# A nanobody against a Corynebacterium lipoyl-binding domain-containing protein

The target was a lipoyl-binding domain-containing protein from Corynebacterium.

Target sequence: MIGPLNVYDSRTSDLTVCAGGSSRPGAVRVTLPFMDIFAPFAGHVRFEASDGQTVTTGDRLAVVEAVKVEAVVAAPGPGVVQRGSVEDFSRVDGGDLILRLTALPEPGQ

Starting nanobody, numbered sequentially like the target: QVQLVESGGGLVQAEGSLRLSCLVSGDSFSKYAMGWYRQAPGKQREFVARIARFGRTKYADSVRGRFTISKDNSKKTLYLQMGSLQPEDTAVYYCRLDSLDGYWGQGTQVTVSS

The predicted pose of the binder on its target:
């Protein structure tokens, strides 16, 4: 049976930054959207994006290889790559988290 | 924020059984793989069992056949059924949610007496 495999999930993370240049100093909480990127099936992962790399929609992030099948995992949207603990050429199961894309803060707002 | 709270630890005689529970707060349950780890005094934390997001399980060799990991999505709870317990299973048991940020529970003590 083949069911849908979610290869990403959007969430937010909280950041605390200090506001500067005003008579009211204080911390400003900034929430950045992120997308978790999951392996589509069991196999060996080969990363094509580096930690800290900026990507746009469609950029290749990784390849997951099984015996006679491979899948390119492409960026579903723009962001900055965060590599986790999964190493190149390591084995993963379907649905395992392999990396995250975090949006950059919007300038000027 | 995600919080993980373990329960079900205690003192048990050898060959006994315990079931550990890990209640996950928030809406992250089922989105990531989850697992159990343990740490005995003077040892490094070691892998015990893992259940992948879609249900595949893995076990450390030392517990295979004796322990069973499972989850109940409606209760947002991860379980570890431990059978045929031996004194070397004595440790603090931790649950973990395998997100990039990594969330750990506080741990629950399991003590197996002779």
């Amino acid at each position: 049976m083949i069911g849908p495999l979610n290869v990403y999930d959007s969430r937010t993370s909280d950041l605390t930054v200090c506001a500067g240049g005003s008579s009211r100093p204080g911390a400003v909480r900034v929430t950045l959207p992120f997308m978790d990127i999951f392996a589509p099936f069991a196999g060996h992962v080969r990363f094509e994006a580096s930690d800290g790399q900026t990507v746009t929609t469609g950029d290749r992030l990784a390849v997951v290889e099984a015996v006679k099948v491979e899948a390119v995992v492409a960026a579903p949207g723009p962001g900055v790559v965060q590599r986790g603990s999964v190493e190149d050429f390591s084995r993963v199961d379907g649905g395992d988290l392999i990396l995250r894309l975090t949006a950059l803060p919007e300038p000027g707002q | 924020q995600v919080q993980l709270v373990e329960s079900g630890g205690g003192l048990v005689q050898a060959e006994g059984s315990l079931r550990l529970s890990c209640l996950v707060s928030g809406d992250s349950f089922s989105k990531y793989a989850m697992g159990w780890y343990r740490q005995a005094p003077g040892k490094q934390r070691e892998f015990v069992a893992r259940i992948a997001r879609f249900g595949r399980t893995k076990y450390a060799d030392s517990v295979r056949g004796r322990f069973t990991i499972s989850k109940d999505n409606s209760k947002k709870t991860l379980y570890l059924q431990m059978g045929s317990l031996q004194p070397e299973d004595t440790a603090v048991y931790y649950c973990r949610l395998d997100s990039l940020d990594g969330y750990w529970g506080q741990g629950t003590q399991v003590t197996v007496s002779s």

Every structure and binding outcome here was predicted by computation, and none was measured.

## The CDR3 edge and the binder's position 32

We began with G102T in the binder's CDR3. With the starting design as the baseline, it left predicted affinity about level. Glycine had made no steady contact, and threonine only grazed the target's Ser85, apparently too lightly to matter. We kept glycine.

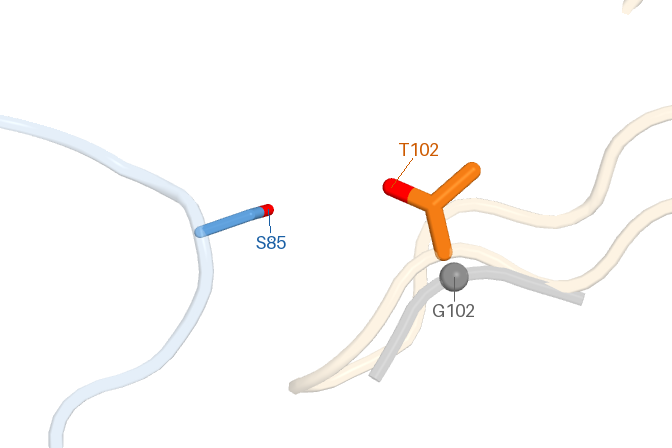
G102T beside the target's Ser85, with the old side chain gray, the new one orange and target residues blue. Each close-up shows one of several predicted models, with close polar atoms joined by dashes; some don't hold up in repeat predictions, and the text doesn't count them.

Next came Y32Q, in CDR1, and the prediction was strongly unfavorable. The binder's Tyr32 had hydrogen-bonded to the target's Asp36 while packing against both Asp36 and Phe38. Glutamine can donate a hydrogen bond too, but it has no broad ring to pack with. The variant could not be placed reliably on the target, so that explanation remained an inference.

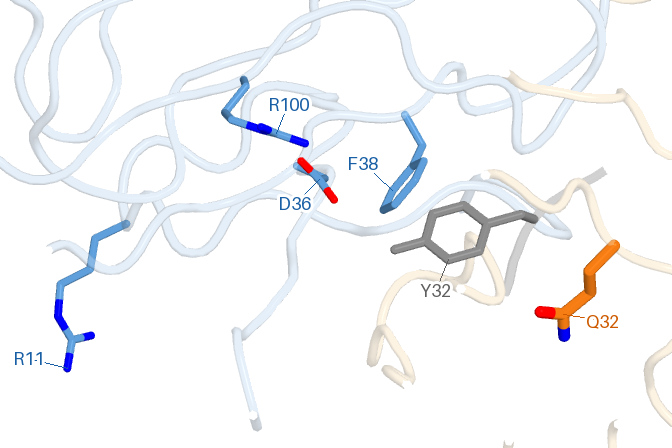
Y32Q with the target's Arg11, Asp36, Phe38 and Arg100.

Predicted binding strength for Y32R seemed far lower than for the baseline. You might have expected arginine to pair with the target's Asp36, but no dependable pose emerged. The target's Arg11 and Arg100 also lay nearby, so a positive charge may have been a poor exchange for a neutral ring.

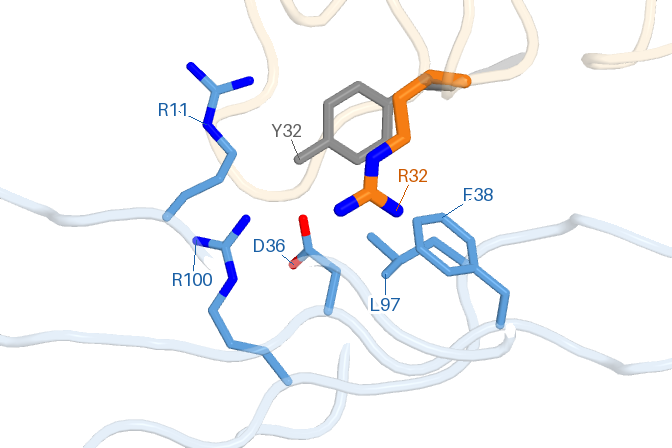
Y32R overlaid on the baseline pose, with the target's Arg11, Asp36, Phe38 and Arg100.

By the model's reckoning, R53F/F54D/L100F was a much weaker binder than the baseline. In CDR2, Arg53 had packed against the target's Phe38, and Phe54 against its Gly94 and Gly95. In CDR3, Leu100 had nestled among the target's Gln82, Gly84, Leu97 and Arg100. Aspartate brought negative charge toward an acidic stretch, and phenylalanine may have overfilled the leucine's site. With the pose uncertain, we could not apportion the blame.

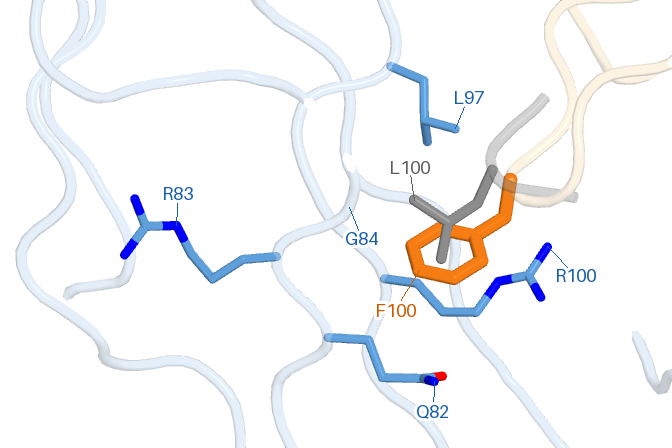
L100F among the target's Gln82, Arg83, Gly84, Leu97 and Arg100.

With Y32P, binding was expected to fall sharply relative to the baseline, and no clear placement was found. Proline offers neither the hydroxyl nor the aromatic face that tyrosine had presented to the target's Asp36 and Phe38. It also restricts the backbone, which could have distorted CDR1.

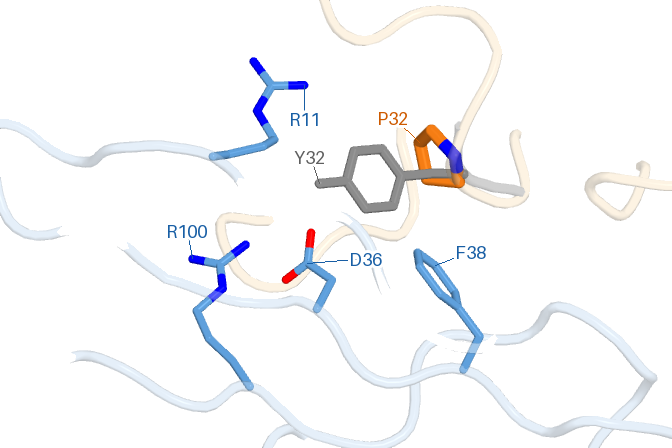
Y32P overlaid on the baseline pose, with the target's Arg11, Asp36, Phe38 and Arg100.

## CDR2 and the loops around it

Variant R53E/F54K/R56K showed a large loss in predicted affinity. It reversed the charge of the binder residue lying against the target's Phe38, put lysine in place of the ring over Gly94 and Gly95, and shortened the arginine that had formed a salt bridge with Asp93. Glutamate plausibly clashed with the negative charge around the target's Asp93 and Asp96, but the model gave no trustworthy pose to check.

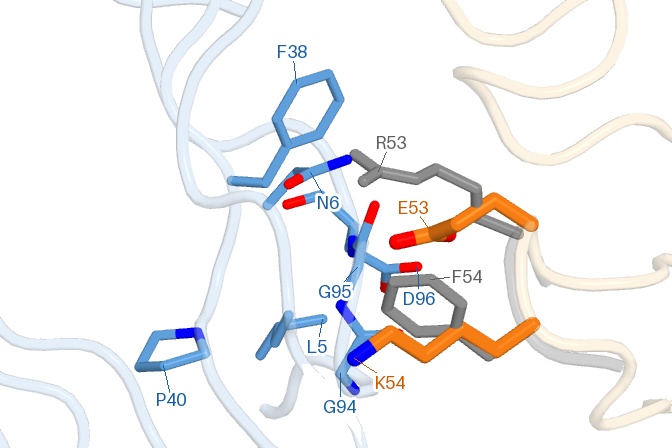
R53E and F54K overlaid on the baseline pose, with the target's Asn6, Phe38, Gly94, Gly95 and Asp96.

Measured against the baseline only in the model, Y32K greatly lowered predicted affinity, again without a settled pose. Like arginine, lysine offered a positive charge to the target's Asp36, and that did not suffice. Glutamine, arginine, proline and lysine all lack an aromatic ring, which suggested that the site depended on tyrosine's shape and packing.

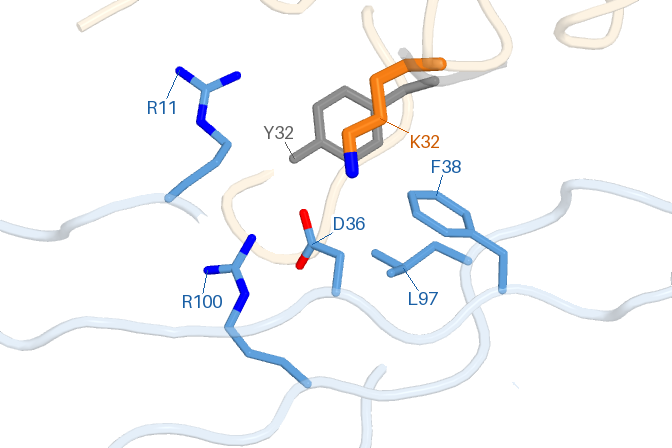
Y32K overlaid on the baseline pose, with the target's Arg11, Asp36, Phe38 and Arg100.

For Y32F/R53N/R56S, the prediction was heavily unfavorable. Phenylalanine kept the ring but dropped the hydroxyl that had bonded to the target's Asp36. Meanwhile, small neutral residues replaced the binder arginines that had reached the target's Phe38 and Asp93. The hydroxyl may have mattered, but a combined change with an unresolved pose could not establish that.

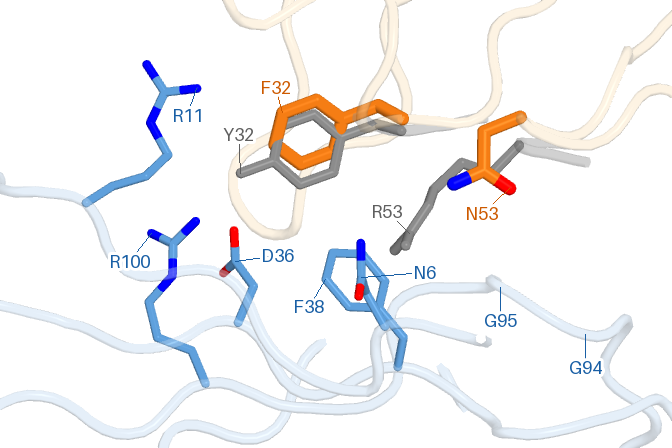
Y32F and R53N overlaid on the baseline pose, with the target's Asn6, Asp36, Phe38 and Gly95.

Computed binding for D27K/K31D/Y32F seemed far weaker than for the baseline. Consider the charges in CDR1: the binder's Asp27 had formed a salt bridge with the target's Arg11, and its Lys31 with the target's Asp9. The swap would have set like charge against like at both places, besides removing the tyrosine hydroxyl. Repulsion was a reasonable guess, although the variant's placement was too uncertain to confirm it.

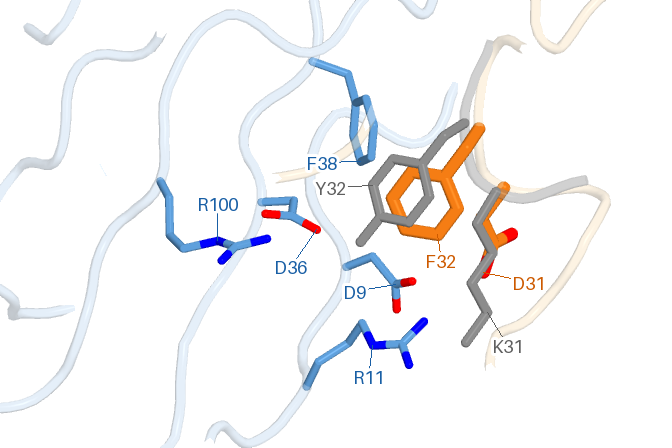
Y32F and K31D overlaid on the baseline pose, with the target's Asp9, Arg11, Asp36 and Phe38.

The model reckoned R56N about as good a binder as the baseline. The salt bridge from the binder's Arg56 to the target's Asp93 gave way to a faint touch from asparagine. Why so little cost? The binder's Lys58 also paired with Asp93, so Arg56 may have been redundant. The baseline stayed as it was.

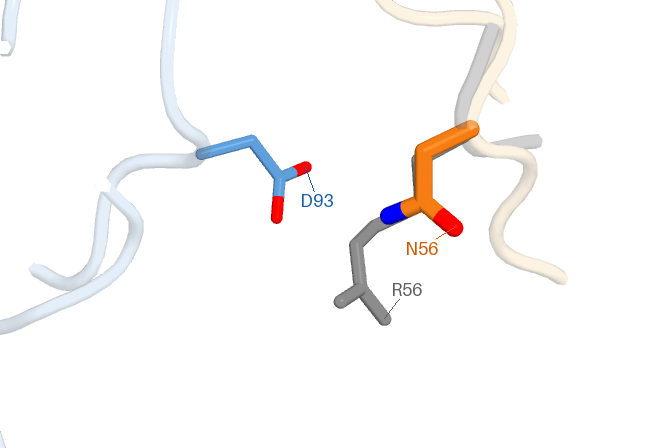
R56N beside the target's Asp93.

With D27P/F54L/S99N, binding was expected to decrease relative to the baseline. Proline gave up the salt bridge to the target's Arg11, and leucine lost the packing on its Gly94 and Gly95. Asparagine in CDR3 merely brushed the target's Leu97, as serine had, along with its Arg100. The binder's unchanged Tyr32 also came off Phe38. A loosened CDR1 could have explained the decline, though no mutation was isolated.

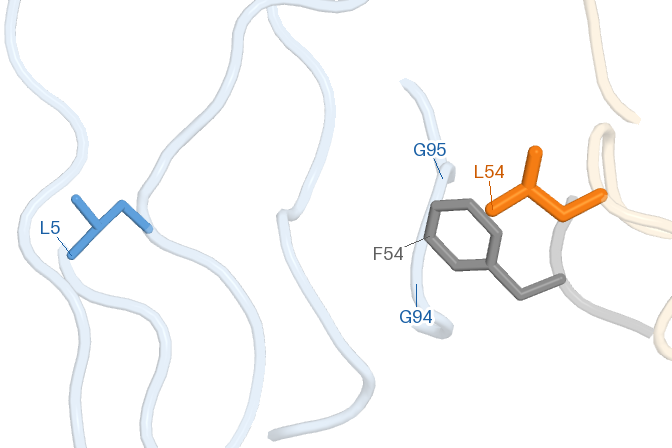
F54L with the target's Leu5, Gly94 and Gly95.

Variant D27S/S99D/L100Q suffered a steep loss in predicted affinity and had no reliable pose. Serine removed the charge facing the target's Arg11, and aspartate added one where the binder had only skimmed the target's Leu97. Glutamine put a polar amide where the binder's Leu100 had packed, which probably suited that partly hydrophobic site poorly.

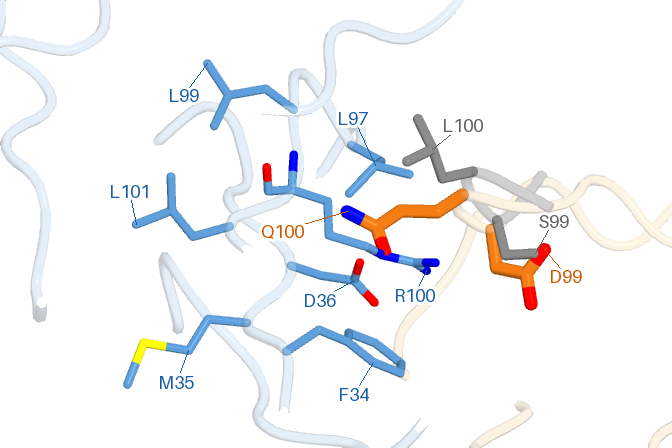
L100Q and S99D overlaid on the baseline pose, with the target's Phe34, Leu97, Leu99 and Arg100.

## The binder's position 31 and its neighboring loops

Relative to the baseline, still our starting design, K31R raised predicted affinity. Lysine had formed a salt bridge with the target's Asp9. Arginine kept it, reached Asp36 for another, hydrogen-bonded to the backbone of Asp9 and packed against Asp9, Arg11 and Asp36. Both side chains sat close to the like charge of Arg11, so the gain probably came from arginine's broad guanidinium group spanning the aspartates. K31R became the baseline.

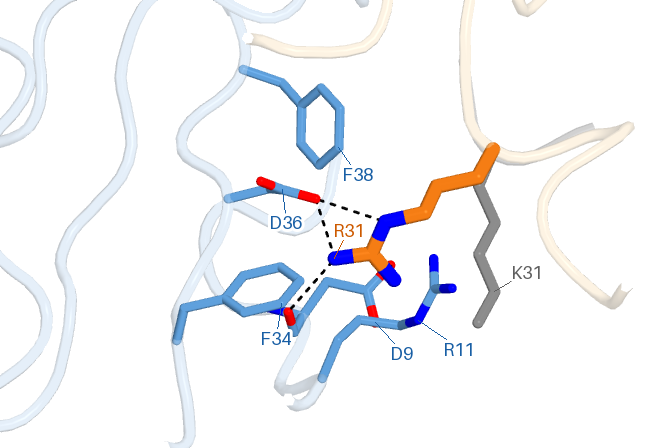
K31R with the target's Asp9, Arg11, Phe34, Asp36 and Phe38.

For R31K/R53N/R56P, the prediction was very unfavorable, and the pose was left undetermined. Lysine undid the previous gain, asparagine shortened a side chain now lying against the target's Phe38 and Gly95, and proline replaced an arginine that now hardly reached Asp93. Since the starting design had bound in the model with Lys31, the CDR2 changes likely contributed.

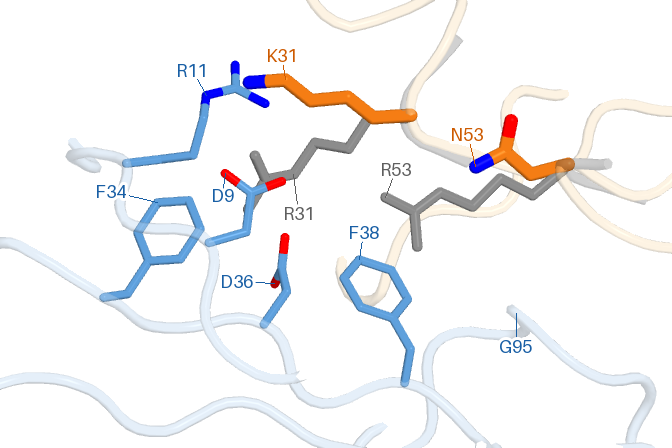
R31K and R53N overlaid on the baseline pose, with the target's Asp9, Asp36, Phe38 and Gly95.

Predicted binding strength for R31Y seemed lower than for the baseline. Tyrosine hydrogen-bonded to the target's Asp36 and packed against Phe38, but the salt bridges to Asp9 and Asp36 disappeared. So did a hydrogen bond from the binder's Ser28 to the target's Arg11. Aromatic packing apparently could not replace charge pairing here.

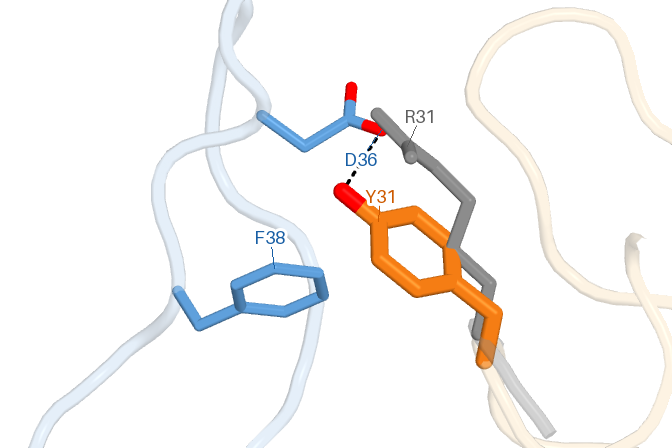
R31Y with the target's Asp36 and Phe38.

By the model's estimate, D98G/S99I/L100T was a far weaker binder than the baseline, with no convincing placement. The binder's Asp98 and Ser99 had made only slight contact with the target's Leu97, whereas its Leu100 had packed closely. Threonine may have been too short to fill that site, and glycine may have made CDR3 more flexible.

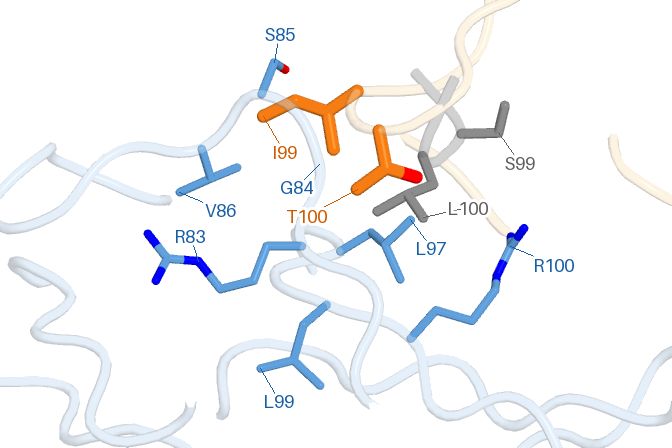
L100T and S99I overlaid on the baseline pose, with the target's Arg83, Gly84, Leu97, Leu99 and Arg100.

With R31Q/F54L/S99M, binding was expected to drop far below the baseline. Glutamine traded the salt bridges to the target's Asp9 and Asp36 for a hydrogen bond to Arg11. Leucine kept phenylalanine's contact with the target's Leu5 but not Gly95, and methionine only grazed its Leu97 and Arg100. The binder's Arg53 gained a hydrogen bond to the backbone of Gly95, but its Asp27 and Ser28 let go of Arg11, and its Tyr32 left Phe38. The damage thus appeared to center on CDR1.

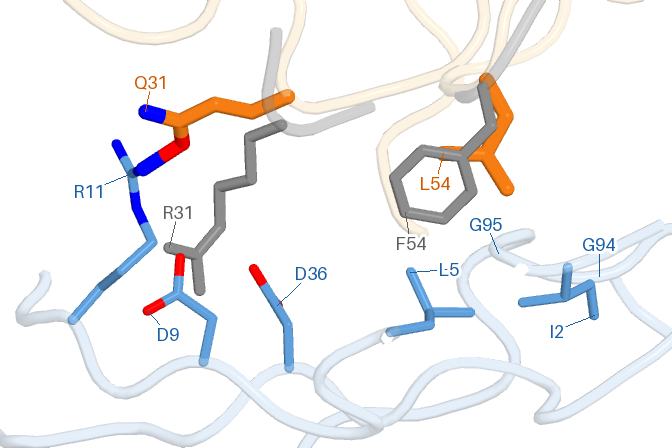
R31Q and F54L with the target's Leu5, Asp9, Arg11, Asp36 and Gly95.

## The flanks of CDR2 and CDR3

Variant F29V/F54L/G102V showed a gain in predicted affinity. The binder's position 29 made no steady contact before or after, Leu54 lost the packing on the target's Leu5 and Gly95, and Val102 just brushed its Ser85. Those contacts hardly explained a gain.

Elsewhere, however, the binder's Leu100 added packing on the target's Arg83 and a backbone-to-backbone hydrogen bond with Ser85, while its Arg53 bonded to the backbone of the target's Asn6. Hydrogen bonds from the binder's Ser28 to Arg11 and from its Arg31 to the Asp9 backbone were lost. Better seating of CDR3 may have outweighed those losses. All three mutations joined K31R in the baseline, none with individual credit.

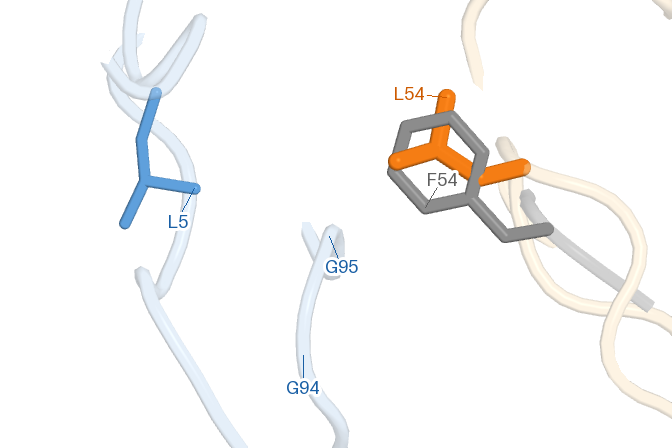
F54L with the target's Leu5, Gly94 and Gly95.

Against that baseline, A52S/K58R/D101Y raised predicted affinity. Serine lost alanine's slight contact with the target's Gly94, and arginine preserved lysine's salt bridge to Asp93. Where aspartate had skimmed the target's Gly84 and Ser85, tyrosine now packed on Gly84, and the binder's Val102 gained a backbone hydrogen bond to Ser85. Glycine leaves its backbone exposed for a flat ring to lie on, so tyrosine plausibly helped, though it was never tested alone. We carried all three forward.

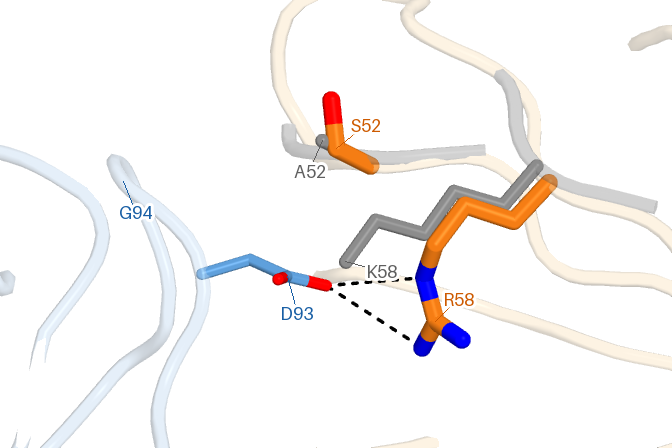
K58R and A52S with the target's Asp93 and Gly94.

## The interface as a whole

The best design was F29V/K31R/A52S/F54L/K58R/D101Y/G102V. It had a confidently modelled interface and was predicted to bind far better than the start.

Final sequence: QVQLVESGGGLVQAEGSLRLSCLVSGDSVSRYAMGWYRQAPGKQREFVARISRLGRTRYADSVRGRFTISKDNSKKTLYLQMGSLQPEDTAVYYCRLDSLYVYWGQGTQVTVSS

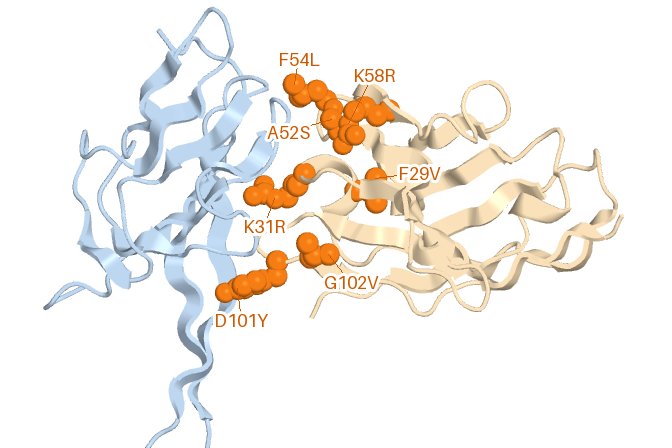
The final complex, with the target pale blue, the binder pale orange and the side chains changed from the start as orange spheres.

So what did this target want? In CDR1, the predictions favored arginine at 31, spanning the target's Asp9 and Asp36, with aspartate at 27 facing its Arg11. Above all they favored tyrosine at 32, which finally hydrogen-bonded to the target's Asp36 and Arg100 and packed against its Asp36, Phe38 and Leu97.

In CDR2, they favored positive side chains facing an acidic loop. The binder's Arg50, never varied, paired with the target's Asp93 and Asp96, and its Arg58 with Asp93. Its Arg53 lay against Phe38 and bonded to the backbone of Gly95. The charge at 56 and the ring at 54 appeared dispensable.

In CDR3, they favored leucine at 100, packed among the target's Gln82, Arg83, Gly84, Leu97, Leu99 and Arg100. Beside it, the binder's Tyr101 covered Gly84, and the backbones of its Leu100 and Val102 hydrogen-bonded to Ser85.

The predictions argued most directly against removing the aromatic ring at 32 or giving up the positive charge at 31. Replacing the binder's Asp27, Arg53 or Leu100 also accompanied predicted losses every time, but always alongside other mutations, so the case for keeping each was less certain.